Interviewer: Which surface of the target does this nanobody cover?

Designer: A mostly helical face of a putative ABC transport system ATP-binding protein from the Terrabacteria group, possibly just one domain of it. The face has a hydrophobic middle, polar and charged edges, and an acidic loop alongside.

Interviewer: The target sequence is MTALQNVLTAMEITGSSAKNKKAVALEMLQRVGISEMQARQKVLTLSGGQQQRVAIARALCCDAELIVADEPTGNLDEDTA

The starting nanobody is QVQLQESGGGLVQAGGSLRLSCAASGNISGILMMGWYRQAPGKERELVAGITRSGVIGYADSVKGRFTISRDNAKNTVYLQMNSLKPEDTAVYYCAVLKLLLGRGGRLRDYWGQGTQVTVSS

Backbone model:
């Protein structure tokens, strides 16, 4: 299972409503330092630190889905940057 | 609109320790991760340590076993305890927050501290 597949599978189990789950997963992986090339590698071929960062990206995606499901109209943010 | 207050950097001898802290304030709803990145001259910025909303922790390979990230949820503050420091740890360290913008279709936003210099002399 690749790093990307690992994250996507977790998003599907969480019941993700995101239309472009692959783009979301790749964005989260990139934010934690996993390039798209690395995302397409099997998780077990990545370094231990890289595997930890894949786990972070997975948690980010799942946590985001839980927040949206629980508070879809909560404290609204403005884009200020 | 998240404000980050960093502290704890400086100059230290090899083998020494420093403790960085970063307090988040403002609109802190939707924070997914807090952590530390670093950038040395001529190198890419790298994640040093991160802790997610759900408590998942990760470290760069180069700091595992020497650095410890922790979180005080009541203060929205994360700490990086840096032990057994080496000259190669010399870098600008940035506190970072990844936040989900609520009510905007799940848009993500990064917030960065101004950075603090950590210099480790041999």
């Amino acid at each position: 299972m690749t790093a990307l597949q690992n994250v996507l599978t977790a998003m599907e189990i969480t019941g993700s409503s995101a239309k472009n789950k692959k783009a979301v997963a790749l964005e989260m992986l990139q934010r934690v330092g996993i390039s798209e090339m690395q995302a397409r590698q099997k998780v077990l071929t990545l370094s231990g630190g890289q595997q930890q960062r894949v786990a972070i990206a997975r948690a980010l995606c799942c946590d985001a889905e839980l927040i949206v499901a629980d508070e879809p109209t909560g404290n609204l943010d403005e884009d200020t940057a | 609109q998240v404000q980050l207050q960093e502290s704890g950097g400086g100059l230290v001898q090899a083998g020494g320790s420093l403790r960085l802290s970063c307090a988040a304030s403002g609109n802190i709803s939707g924070i997914l991760m807090m952590g530390w990145y670093r950038q040395a001259p001529g190198k890419e910025r790298e994640l040093v340590a991160g802790i997610t909303r759900s408590g998942v922790i990760g470290y760069a390979d180069s700091v595992k076993g020497r650095f410890t990230i922790s979180r005080d949820n009541a203060k929205n503050t994360v700490y990086l305890q840096m032990n057994s420091l080496k000259p190669e740890d010399t870098a600008v360290y940035y506190c970072a927050v990844l936040k989900l913008l609520l009510g905007r279709g799940g848009r993500l936003r990064d917030y960065w501290g101004q950075g603090t210099q950590v210099t480790v002399s041999s």

How should I read the results?

Designer: Every structure and outcome here is predicted, and no binding has been measured. Mutations are always in the binder, and numbering runs sequentially along each chain, not by an antibody scheme. Each mutant is built on and compared with the current lead, initially the starting nanobody.

Interviewer: Is V56->A/L98->I/L102->Q expected to keep, gain or lose binding?

Designer: It is likely to lose binding. In CDR2, V56 nestles against target A55, I56 and A59, whereas alanine only grazes A59. In CDR3, I98 loses target L60, and Q102 gives up a backbone hydrogen bond to target D77. New contacts elsewhere apparently don't compensate.

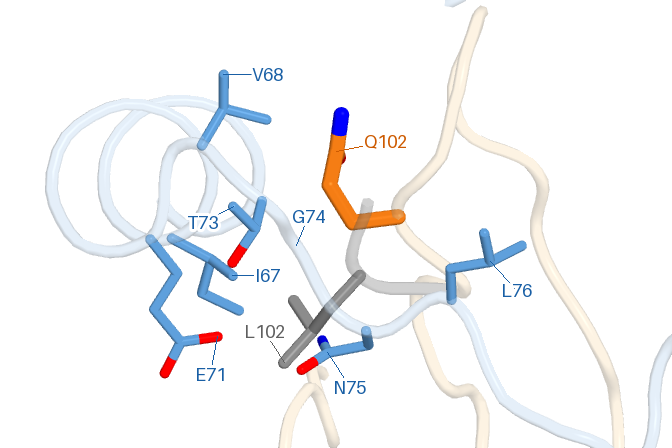
L102->Q near target G74 and N75, with the old side chain gray, the new one orange and target residues blue. Each close-up shows one of several predicted models, with close polar atoms joined by dashes; the text follows the consensus of the predictions, so the two can differ.

Interviewer: Should I expect R53->G/G58->H/L108->Y/D110->E to leave binding intact, or change it?

Designer: Change it, much for the worse: no reliable complex is predicted. Glycine removes the side chain lying against target D63 and I67, while the CDR3 mutations alter contacts with target E27, M28 and R31. The blame can't be divided.

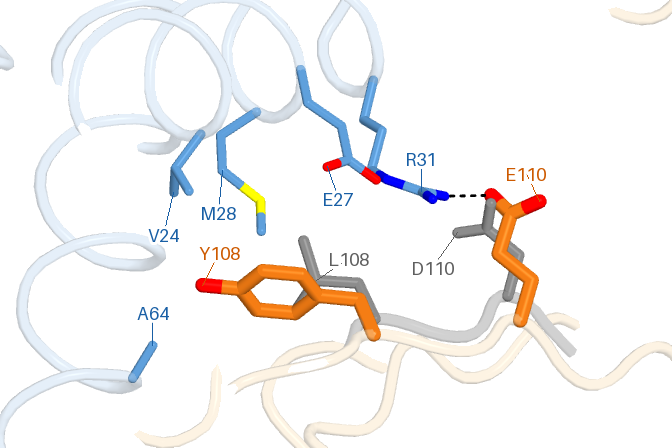
L108->Y/D110->E beside target E27, M28 and R31.

Interviewer: Is G30->N/R104->P/G105->R worth synthesizing for tighter binding?

Designer: Probably not; predicted binding looks unchanged. N30 in CDR1 rests against target I67, which glycine only brushed, and binder Y111 gains a hydrogen bond to target D79. Positions 104 and 105 hardly engage the target either way.

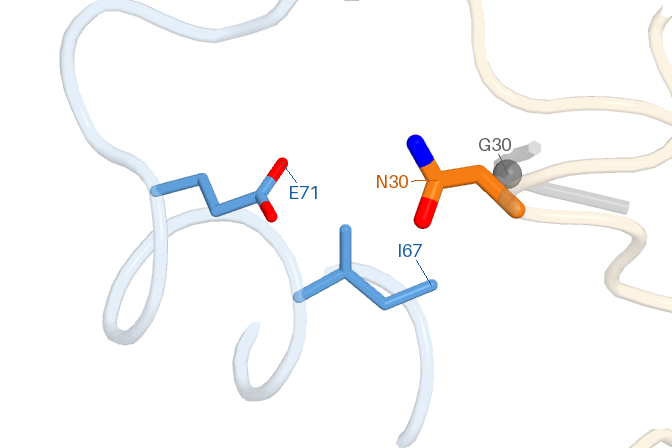
G30->N beside target I67 and E71.

Interviewer: Is L32->F/Y59->D/R109->I likely to harm binding?

Designer: Yes, likely very harmful, leaving no credible pose. L32 in CDR1 fits against target D63 and A64, where a ring may be too bulky. Y59 bonds to target Q52 through its backbone, so that contact doesn't explain what aspartate would cost.

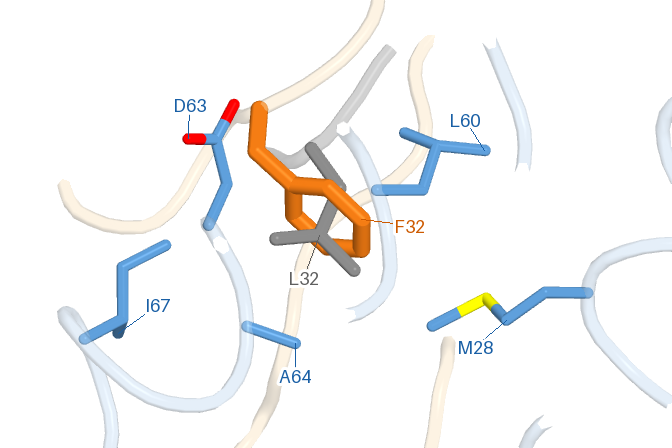
L32->F among target L60, D63 and A64.

Interviewer: Would N27->R/M33->R/R109->V/D110->T keep, gain or lose binding?

Designer: It likely loses a great deal, with no dependable placement. N27's hydrogen bond to target D77 and D110's salt bridge to target R31 are both at stake. M33 borders target V32, I56 and L60, a greasy setting that probably suits arginine poorly.

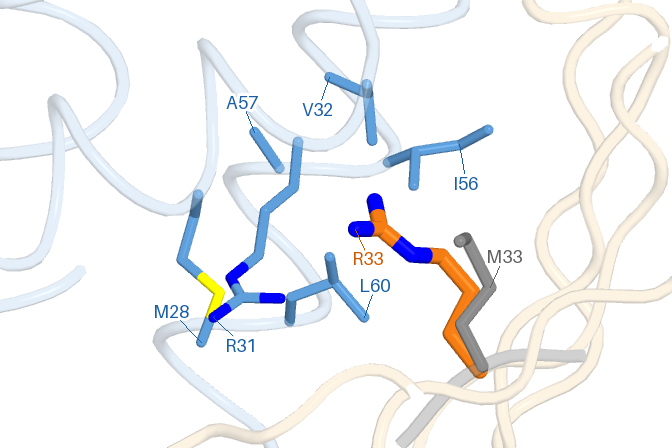
M33->R, overlaid on the current lead's pose, near target V32, I56 and L60.

Interviewer: Does G30->N/R104->P/R107->E leave binding intact?

Designer: It should leave it about intact. N30 again meets target I67, and P104 skims target L76. Reversing the charge at 107 removes a salt bridge to target D79, suggesting that this pairing contributes little.

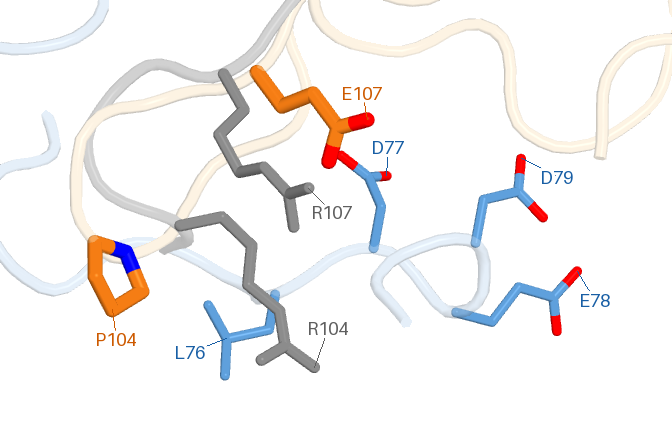
R104->P/R107->E by the target loop from L76 to D79.

Interviewer: Is S29->F/R104->P/G106->P worth making for tighter binding?

Designer: Probably not; modelled binding stays about level. F29 reaches target I67 and N75, P106 finds target V68, and P104 makes no lasting contact. The added hydrophobic contact brings no clear gain.

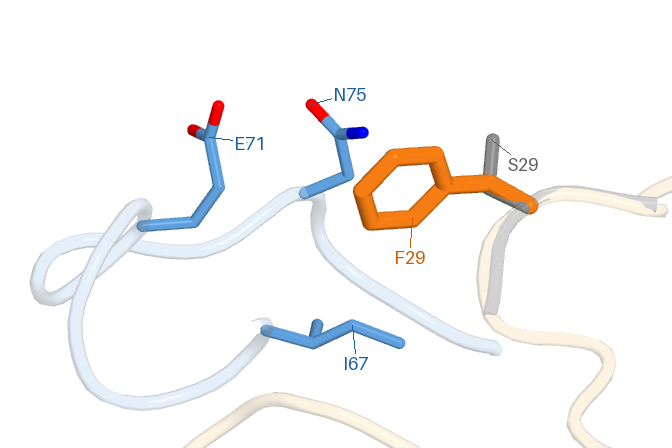
S29->F near target I67, E71 and N75.

Interviewer: Would T52->L/S54->H/L98->I/L101->K be harmful?

Designer: Yes, likely severely, as no convincing complex forms. T52 sits against target I56 and A59, and S54 hydrogen-bonds to target D63 through both backbone and side chain. Larger residues may crowd this part of CDR2, though two CDR3 contacts change as well.

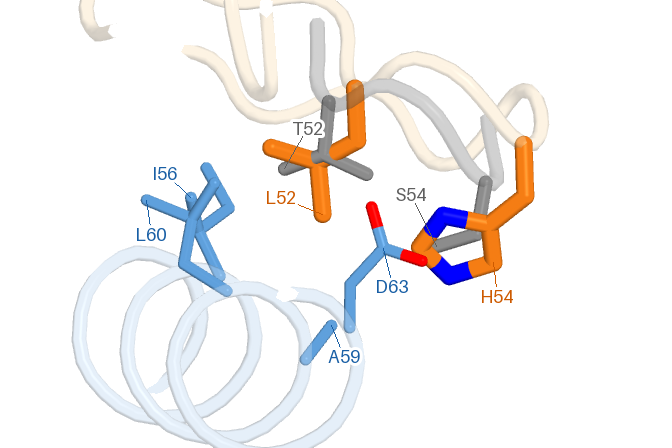
T52->L/S54->H against target I56, A59 and D63.

Interviewer: Is I57->T/G58->S/R104->H expected to keep, gain or lose binding?

Designer: It is likely to lose binding. S58 gains a hydrogen bond to target Q52, and H104 bonds to the backbone of target D77 and D79. But the binder's framework lets go: Y37 loses target R31, and L47 loses target V32 and R53. Those losses may outweigh the new bonds.

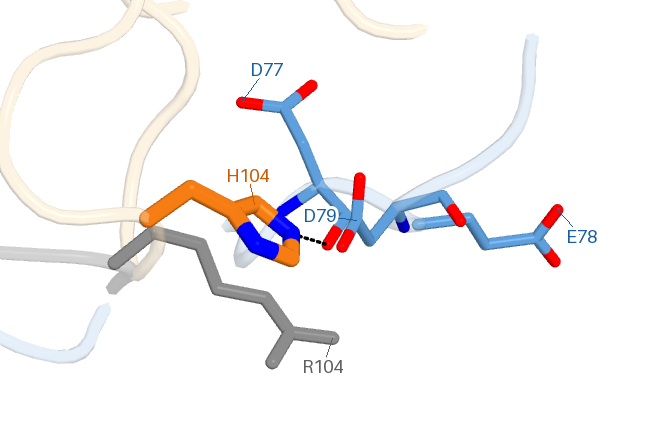
R104->H beside target D77, E78 and D79.

Interviewer: Should I expect G30->F/M33->I/L100->S to change binding?

Designer: Yes, sharply for the worse; the prediction finds no trustworthy pose. L100 in CDR3 covers target A64 and I67, which a small polar serine would do poorly. The ring at 30 or the branching at 33 could also interfere.

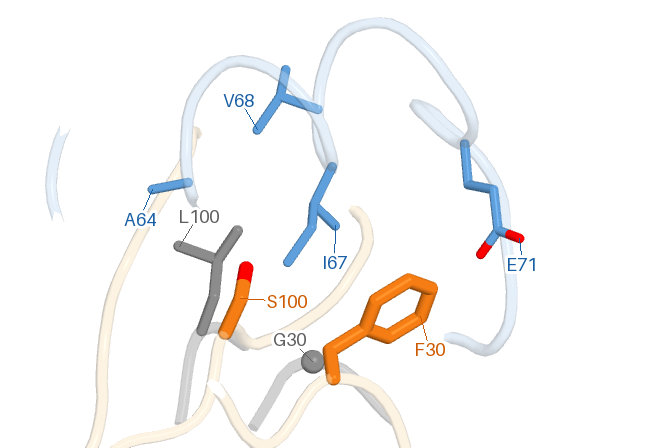
L100->S/G30->F, overlaid on the current lead's pose, near target A64 and I67.

Interviewer: Is N27->K/T52->Y/L101->Y/R109->L worth synthesizing?

Designer: No, it probably binds far worse, and its position is unresolved. Tyrosine may not fit where T52 meets target I56 and A59. N27 and L101 both contact target D77, however, so there are other suspects.

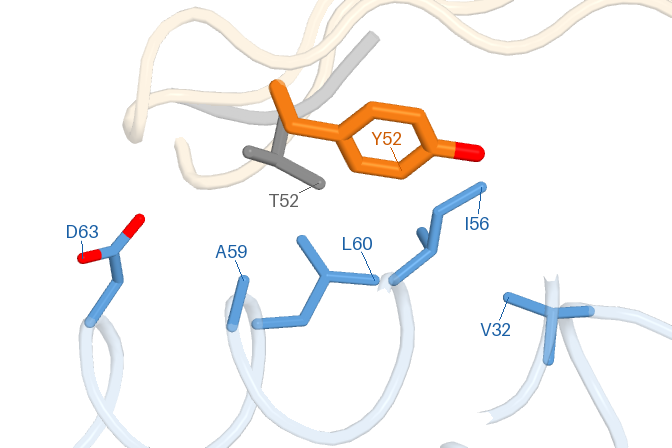
T52->Y among target I56, A59 and L60.

Interviewer: Is L32->N/T52->K/V56->N/R107->H likely to hurt?

Designer: Yes, likely badly, with no settled complex. Positions 32, 52 and 56 lie along the target helix running from A55 to A64. Polar or charged groups there would probably shed water without finding enough hydrogen-bond partners.

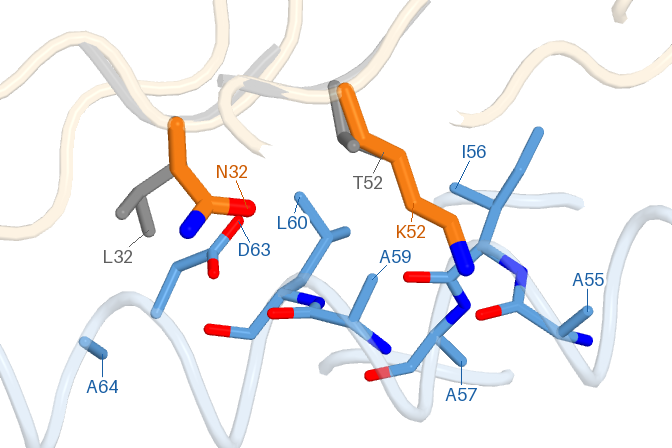
T52->K/L32->N, overlaid on the current lead's pose, along target I56, A59, D63 and A64.

Interviewer: Does R53->K/V56->F/Y59->W/K99->S keep, gain or lose binding?

Designer: It likely loses heavily; no pose is persuasive. Phenylalanine may overfill valine's place against target A55, I56 and A59. Serine also can't reproduce K99's salt bridge to target D77, and the effects at 53 and 59 can't be separated out.

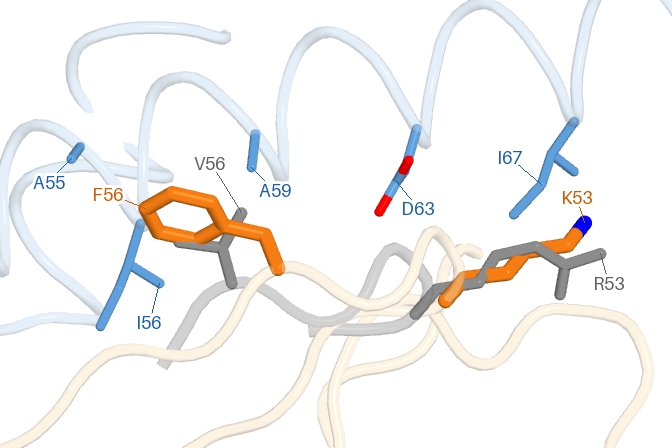
V56->F/R53->K near target A55, I56, A59 and D63.

Interviewer: Will L32->K/G50->I/D110->Y leave binding intact?

Designer: No, it is predicted to be far worse, without a reliable arrangement. Lysine could in principle pair with target D63, but may match leucine's fit by target A64 poorly. Isoleucine adds bulk at 50, close to target I56, and tyrosine removes the charge facing target R31.

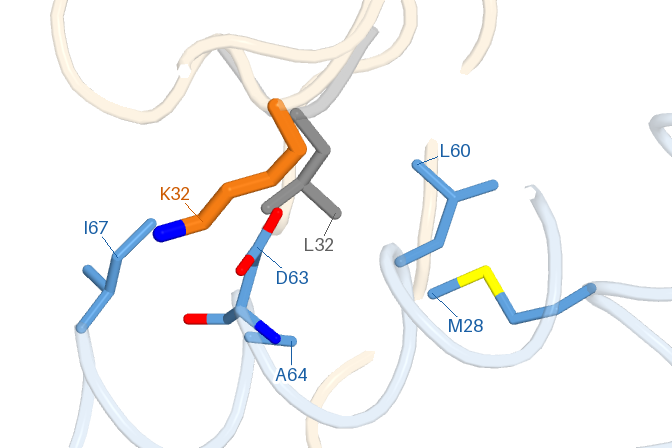
L32->K, overlaid on the current lead's pose, near target L60, D63 and A64.

Interviewer: For tighter binding, is N27->Y/L98->I/R104->I worth making?

Designer: Probably not; predicted binding is much the same. Y27 trades a hydrogen bond to target D77 for contact with target E78, and I104 just brushes target L76. I98 again keeps target R31 but loses L60. Since that is tolerated here, the first mutant's decline more plausibly came from position 56 or 102.

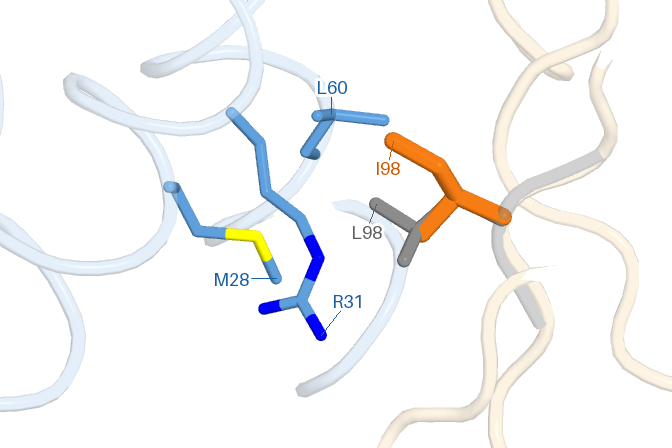
L98->I near target M28, R31 and L60.

Interviewer: Is G30->N/M34->T/G50->A likely to be harmful?

Designer: No, likely beneficial, and it becomes the current lead with all three mutations. N30 meets target I67, T34 has no stable contact, and A50 only grazes target I56. Binder L47 gains a backbone hydrogen bond to target R53 and L101 reaches target T80, while Y37 loses target R31 and L98 loses target L60. N30 appeared in two neutral mutants, so T34 or A50 may help indirectly, but the contacts don't show how.

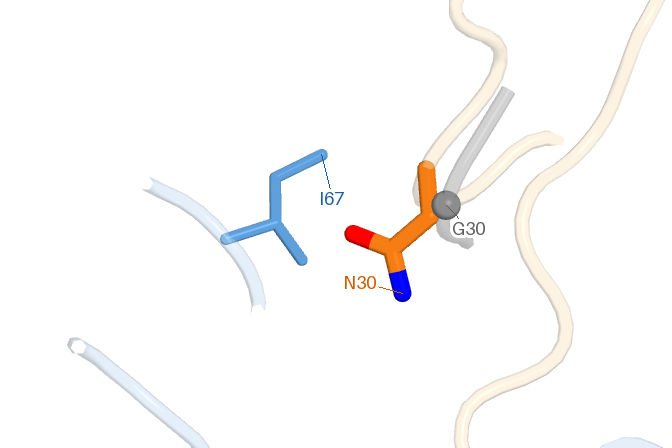
G30->N beside target I67.

Interviewer: Is G105->R/G106->P/D110->S/Y111->D expected to keep, gain or lose binding?

Designer: It is likely to gain binding, and these four join the current lead. P106 settles against target V68 and may stiffen CDR3, while R105 stays uninvolved. S110 replaces the salt bridge to target R31 with a hydrogen bond, and D111 gives up tyrosine's bond to target D79. Binder T52 now reaches target L60, though L101 loses target T80. R105 and P106 each appeared in a neutral mutant, and no single mutation can take the credit.

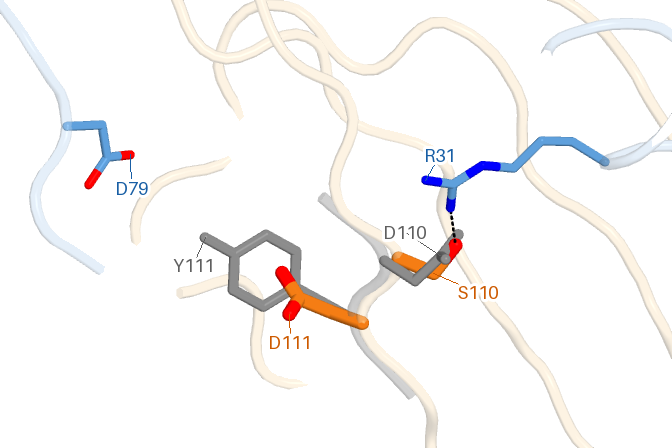
D110->S/Y111->D with target R31 and D79.

Interviewer: Should I expect L101->P/G103->P/P106->G/R107->L to leave binding intact, or change it?

Designer: Change it, for the worse, in the prediction. Restoring glycine at 106 loses target V68, and binder T52 slips off target L60. L107 gains target E27, but the prolines at 101 and 103 make little or no contact and may bend the loop unfavorably.

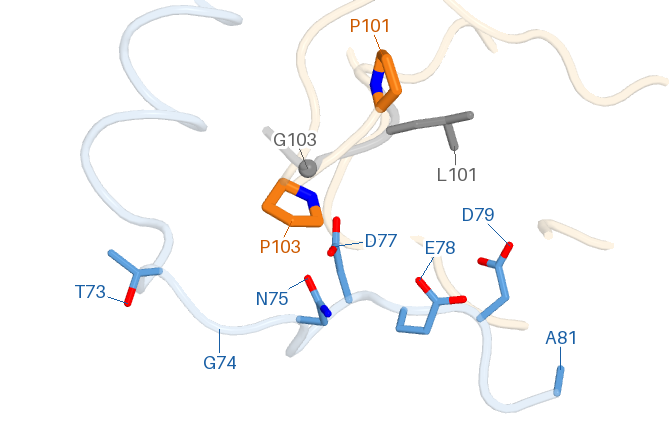
G103->P/L101->P near target N75, D77 and D79.

Interviewer: Which design comes out best overall?

Designer: The one carrying G30->N/M34->T/G50->A/G105->R/G106->P/D110->S/Y111->D. It is predicted to bind far better than the start, with moderate confidence in the interface.

Its sequence is QVQLQESGGGLVQAGGSLRLSCAASGNISNILMTGWYRQAPGKERELVAAITRSGVIGYADSVKGRFTISRDNAKNTVYLQMNSLKPEDTAVYYCAVLKLLLGRRPRLRSDWGQGTQVTVSS

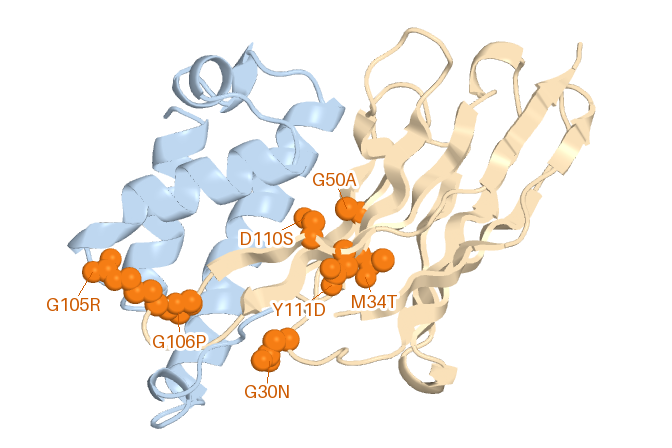
The final complex, with the target pale blue, the binder pale orange and side chains that differ from the start as orange spheres.

Interviewer: What does this target want from a binder?

Designer: The predictions favor close-fitting, modestly sized residues over its hydrophobic middle. Binder T52 and V56 cover target I56 and A59, M33 covers target V32 and L60, and L32 and L100 share target A64. In the binder, N30, R53, L100 and L102 surround target I67, P106 meets target V68, and L108 lies against target E27 and M28.

Around that, they favor short polar side chains: binder S54 for target D63, D61 for target S47 and G49, and S110 for target R31. The framework takes part too, with L47 against target V32 and R53. Salt bridges to the acidic loop look dispensable, since the best design has none, and position 104 accepts several chemistries.

The predictions disfavor bulkier or charged replacements at binder 32, 33, 52 and 56, stripping the hydrophobic side chain from 100, and gaining loop contacts at the framework's expense. Every mutation came in company, so these are patterns across mutants rather than isolated effects.